Mutations in an antibody Fv against a Phnomibacter copper chaperone

The binder covers a surface of the Phnomibacter copper chaperone made of short helical stretches and their neighbouring loops. This surface is largely polar, with several acidic side chains, a lysine, a tyrosine and a number of asparagines and threonines. All structures and binding effects here are computed rather than measured, and they may be mistaken.

Target sequence: MKVLYSFLVLLLMTTAAQAQQPKQQRAEIKVPQATCEPCKQIIEQMAPKYVDGLIKINVIFKRGVVQVTWYPDRTNLEEIKTAIANAGFDADDVTANPDTYKKLPACCKKPEATPSPK

Starting Fv: VH: EVQLVESGGGLVQPGGSLRLSCAASGFKNKVYEMSWVRQAPGKGLEWVATIYTGGGDTYYLDSVKGRFTISRDSSKNTLYLQMNSLRAEDTAVYYCAPLGFSPELYWGQGTLVTVSS VL: DIQMTQSPSSLSASVGDRVTITCKASQNIRHKLAWYQQKPGKAPKTLIYLAELLQTGVPSRFSGSGSGTDFTLTISSLQPEDFATYFCLQYRDSPYTFGQGTKVEIK

Residues are numbered sequentially along each chain, and binder residues are marked VH or VL. Each design is compared with the parent sequence, meaning the best one so far.

1. VL Lys32Leu replaces a CDR-L1 lysine that only grazes target Tyr50 and Asp52. The design is predicted to bind worse, and the parent sequence stays. No reliable pose emerges for the variant, so its contacts are unknown. A positive charge near the acidic Asp52 may be useful even without close contact, and leucine cannot supply one.

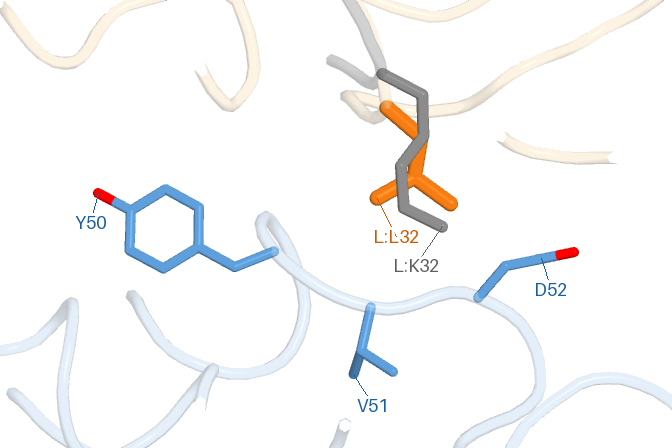
VL Lys32Leu beside target Tyr50, Val51 and Asp52, with the old side chain in gray, the new one in orange and target residues in blue. Here and below, any dashes link polar atoms that lie close in one sampled model; only those that persist from model to model count as bonds in the text.

2. VL Tyr49Ser changes a framework tyrosine that hydrogen bonds to target Asn86 and Asn97 and also lies against Asn86. This mutation is predicted to weaken binding greatly and is dropped. The complex can no longer be modelled with confidence. Serine keeps a hydroxyl, but it probably falls well short of the two asparagines, and it has no ring to rest on Asn86.

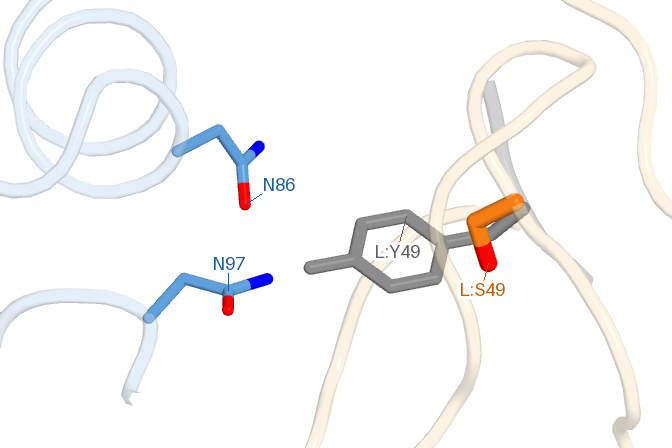
VL Tyr49Ser, overlaid on the parent's pose, with target Asn86 and Asn97.

3. VL Leu53His alters a CDR-L2 leucine that nestles against target Tyr50 and Asn86. The variant is predicted to bind much more weakly, so leucine is retained. Its placement on the target is uncertain. A flat, polar imidazole is likely a poor substitute for an aliphatic side chain in contact with the tyrosine.

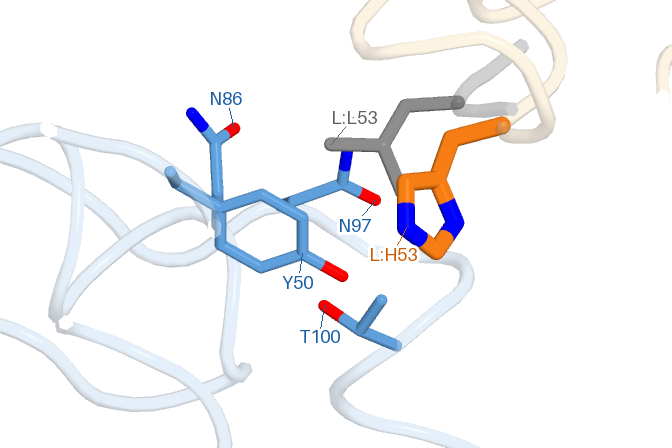
VL Leu53His, superimposed on the parent's pose, with target Tyr50, Asn86, Asn97 and Thr100.

4. VL Leu50Met changes another CDR-L2 leucine that rests on target Tyr50. The design is predicted to bind far worse and is set aside. It yields no dependable pose. Methionine is also hydrophobic, so the loss suggests that this contact relies on leucine's compact, branched shape, which a longer and more flexible chain may not reproduce.

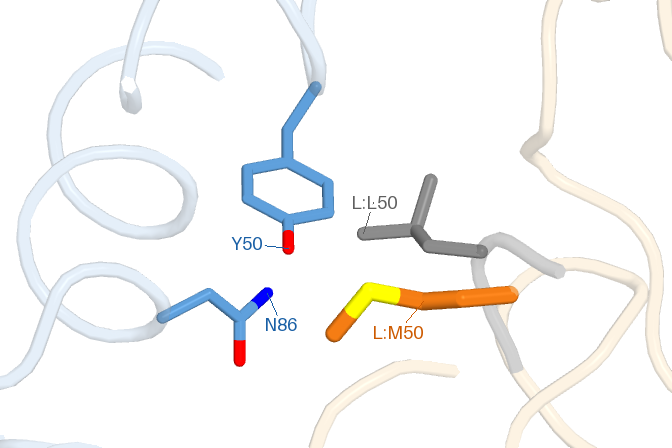
VL Leu50Met near target Tyr50 and Asn86.

5. VH Asn29Phe replaces a CDR-H1 asparagine that sits against target Thr95 and hydrogen bonds to both its backbone and its side chain. The mutation is predicted to weaken binding, and the parent sequence is unchanged. The new ring cannot be placed with confidence. Phenylalanine can make neither hydrogen bond, and its extra nonpolar surface apparently does not compensate.

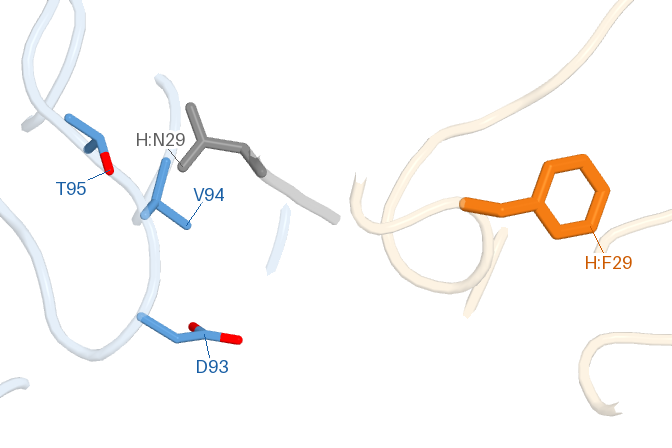
VH Asn29Phe, laid onto the parent's pose, with target Asp93, Val94 and Thr95.

6. VL Leu53Ile revisits the leucine that touches target Tyr50 and Asn86. This design is predicted to bind worse, though by less than the histidine variant, and is not kept. Again there is no trustworthy pose. Isoleucine matches leucine in size and hydrophobicity but branches closer to the backbone, so the exact shape seems to matter here.

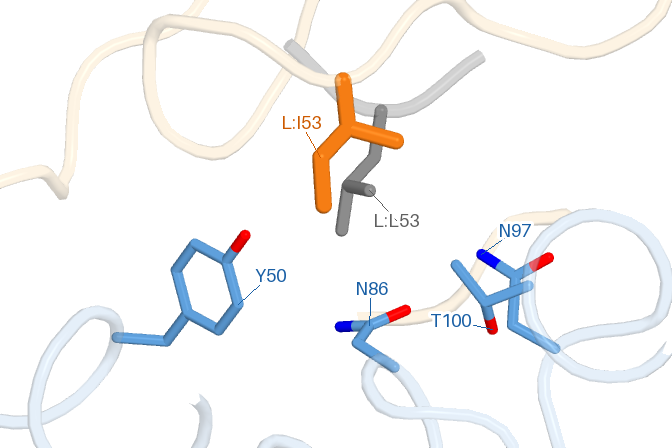
VL Leu53Ile among target Tyr50, Asn86, Asn97 and Thr100.

7. VL Leu54Met changes a CDR-L2 residue that makes only glancing contact with target Asn97 and Asp99. The design is predicted to bind better and becomes the parent sequence. Methionine brushes the same two residues just as lightly, so the contacts do not explain the gain. A flexible side chain may simply settle more easily at this edge of the interface.

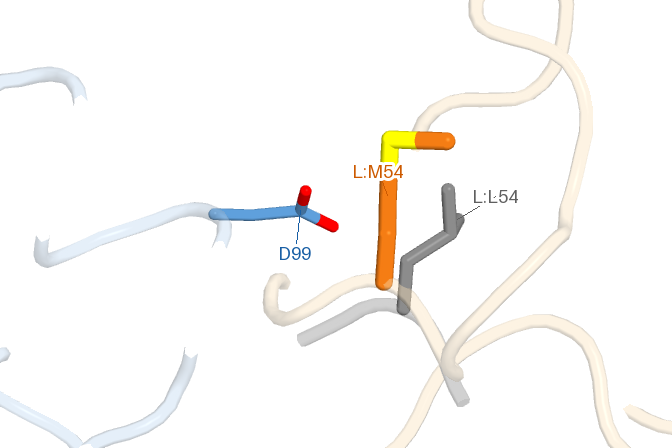
VL Leu54Met next to target Asp99.

8. VL Tyr49Asp, made on the parent sequence that now carries VL Met54, replaces the tyrosine that bridges target Asn86 and Asn97. The variant is predicted to bind much more weakly and is discarded. No convincing pose is found. Aspartate can accept hydrogen bonds, but it is short and brings a negative charge to an already acidic surface. Taken with the serine result, this suggests that polarity is not enough without tyrosine's reach and ring.

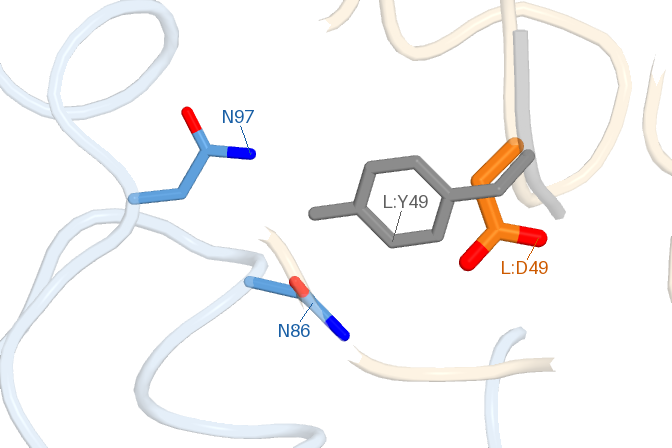
VL Tyr49Asp, overlaid on the parent's pose, with target Asn86 and Asn97.

9. VL Leu53Asn puts an amide in place of the leucine lying against target Tyr50 and Asn86. The mutation is predicted to weaken binding sharply, and leucine stays. The binding geometry is unresolved. Asparagine has roughly leucine's outline but is polar. Both polar replacements cost more than isoleucine does, which points to a need for hydrophobicity first and leucine's shape second.

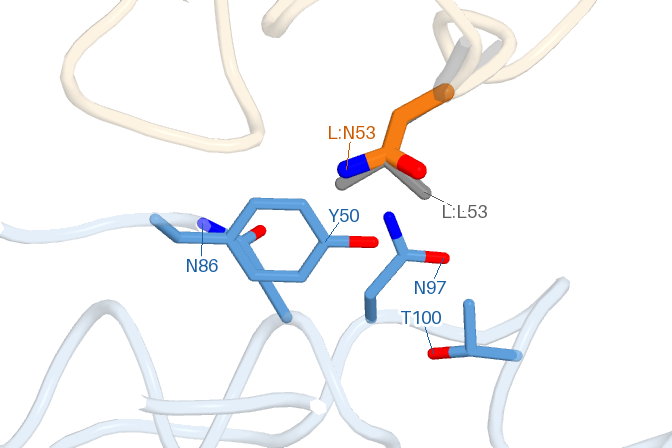
VL Leu53Asn, superimposed on the parent's pose, with target Tyr50, Asn86, Asn97 and Thr100.

10. VH Asn29Asp turns the amide that hydrogen bonds to target Thr95 into a carboxylate. The design is predicted to bind far worse and is not carried forward. Its pose is too uncertain to show contacts. Like phenylalanine, aspartate lacks the amide's hydrogen bond donor. It also places a negative charge near target Asp93, which may be why it fares worse than the much bulkier ring.

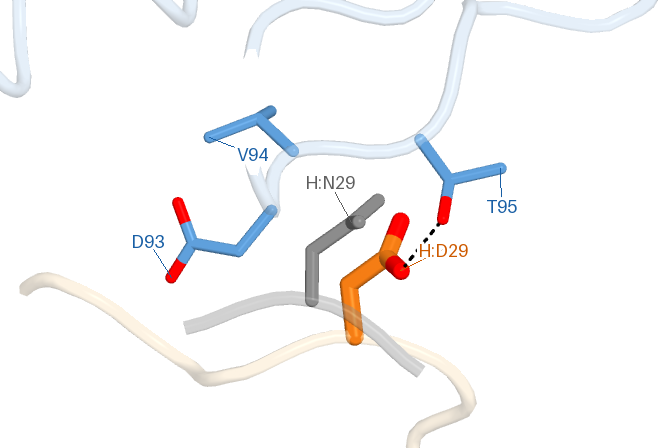
VH Asn29Asp beside target Asp93, Val94 and Thr95.

11. VH Tyr32Leu replaces a CDR-H1 tyrosine that, in the current parent sequence, hydrogen bonds to target Asn76 and Glu79 and lies against Glu78 and Glu79. The mutation is predicted to strengthen binding greatly, and this design becomes the parent sequence. Leucine gives up the hydrogen bonds, keeps its contact with both glutamates and adds one with target Thr82. Elsewhere, VL Lys32 trades a salt bridge with target Glu79 for one with Asp52. The smaller side chain probably fits better against the nonpolar parts of this helix and lets the Fv shift slightly, outweighing the lost hydrogen bonds.

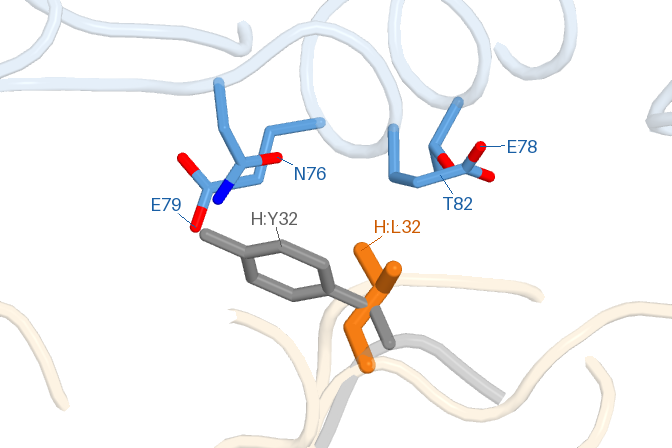
VH Tyr32Leu with target Asn76, Glu78, Glu79 and Thr82.

12. VL Lys32Arg changes the lysine that now forms a salt bridge with target Asp52. The variant is predicted to bind more tightly and takes over as the parent sequence. Arginine makes the same salt bridge. Its broad guanidinium group may engage the carboxylate more favorably. That reading agrees with design 1, where removing the charge is predicted to hurt.

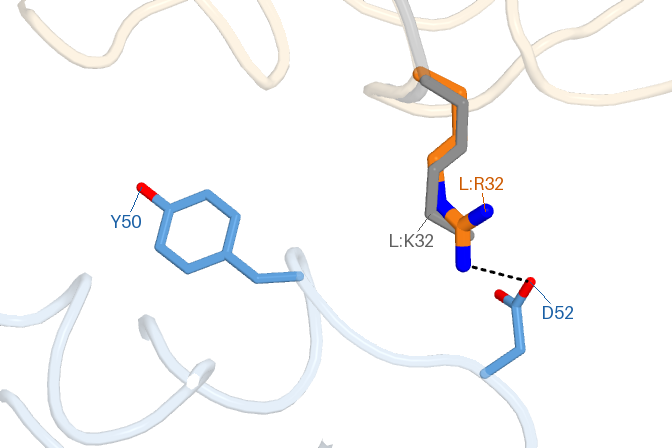
VL Lys32Arg near target Tyr50 and Asp52.

13. VH Gly55Asn adds a side chain at a CDR-H2 position that has no persistent contact with the target. The design is predicted to bind better, and the mutation joins the parent sequence. Asparagine makes no lasting contact either, so the interface offers no explanation. An indirect effect on the loop's shape is possible.

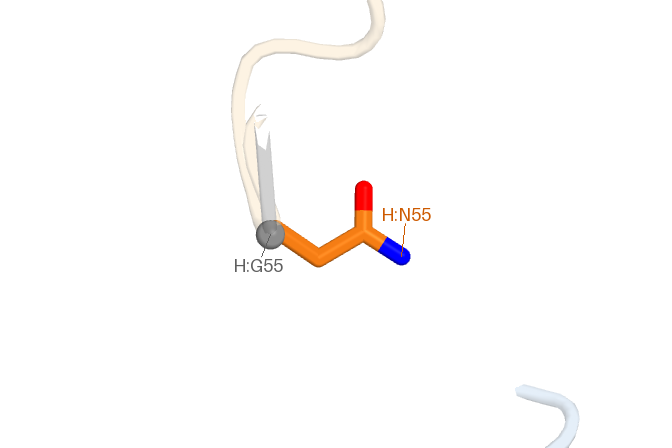
VH Gly55Asn, with no target residue near enough to be drawn.

14. VH Pro103Phe replaces a CDR-H3 proline that leans on target Asn97. The mutation is predicted to weaken binding severely, so the parent sequence stands. The variant has no well-defined pose. Proline likely holds the loop in shape while filling a small space, and phenylalanine would both release that constraint and crowd the site.

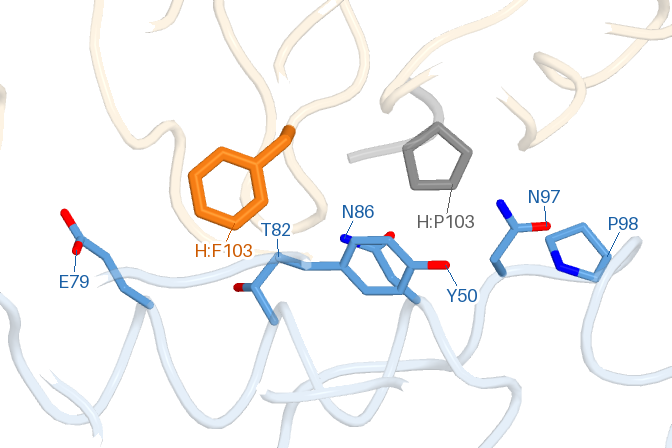
VH Pro103Phe, laid onto the parent's pose, with target Tyr50, Glu79, Thr82, Asn86, Asn97 and Pro98.

The best design overall is design 13, which carries VH Tyr32Leu + VH Gly55Asn + VL Lys32Arg + VL Leu54Met. It is predicted to bind far better than the starting Fv, and its interface is modelled with confidence.

Final Fv: VH: EVQLVESGGGLVQPGGSLRLSCAASGFKNKVLEMSWVRQAPGKGLEWVATIYTGNGDTYYLDSVKGRFTISRDSSKNTLYLQMNSLRAEDTAVYYCAPLGFSPELYWGQGTLVTVSS VL: DIQMTQSPSSLSASVGDRVTITCKASQNIRHRLAWYQQKPGKAPKTLIYLAELMQTGVPSRFSGSGSGTDFTLTISSLQPEDFATYFCLQYRDSPYTFGQGTKVEIK

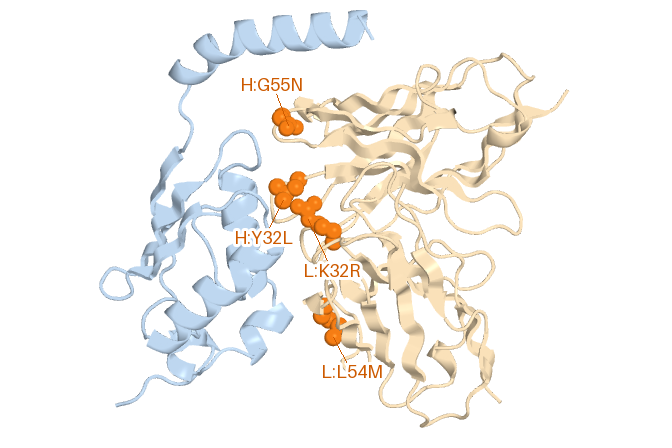
The whole final complex, with the target in pale blue, the binder in pale orange and the side chains that differ from the start as orange spheres.

Against this target, the predictions favor a closely fitted centre around target Tyr50, Asn86 and Asn97. It takes leucines at VL 50 and 53 against Tyr50, tyrosine at VL 49 to span the two asparagines, and a compact proline at VH 103. The backbone of VH Phe101 adds a hydrogen bond to Asn86. Beyond the centre, the predictions favor a neutral amide at VH 29 for target Thr95, and leucine rather than tyrosine at VH 32 against target Glu78, Glu79 and Thr82. Methionine suits VL 54, where the final model shows it touching target Asp99 and making a backbone hydrogen bond to Asn97. Asparagine is favored at VH 55 for reasons that remain unclear.

Complementary charges surround these contacts. Arginine is preferred at VL 32, where it joins VL Arg30 in pairing with target Asp52. VH Lys30 pairs with target Glu78 and VL Glu52 with target Lys49, although neither these two nor VL Arg30 is tested by mutation. The predictions argue against short side chains at VL 49, polar ones at VL 53, an acid or an aromatic ring at VH 29, a large ring at VH 103 and loss of the charge at VL 32. Even conservative hydrophobic swaps of the two leucines on target Tyr50 are predicted to weaken binding.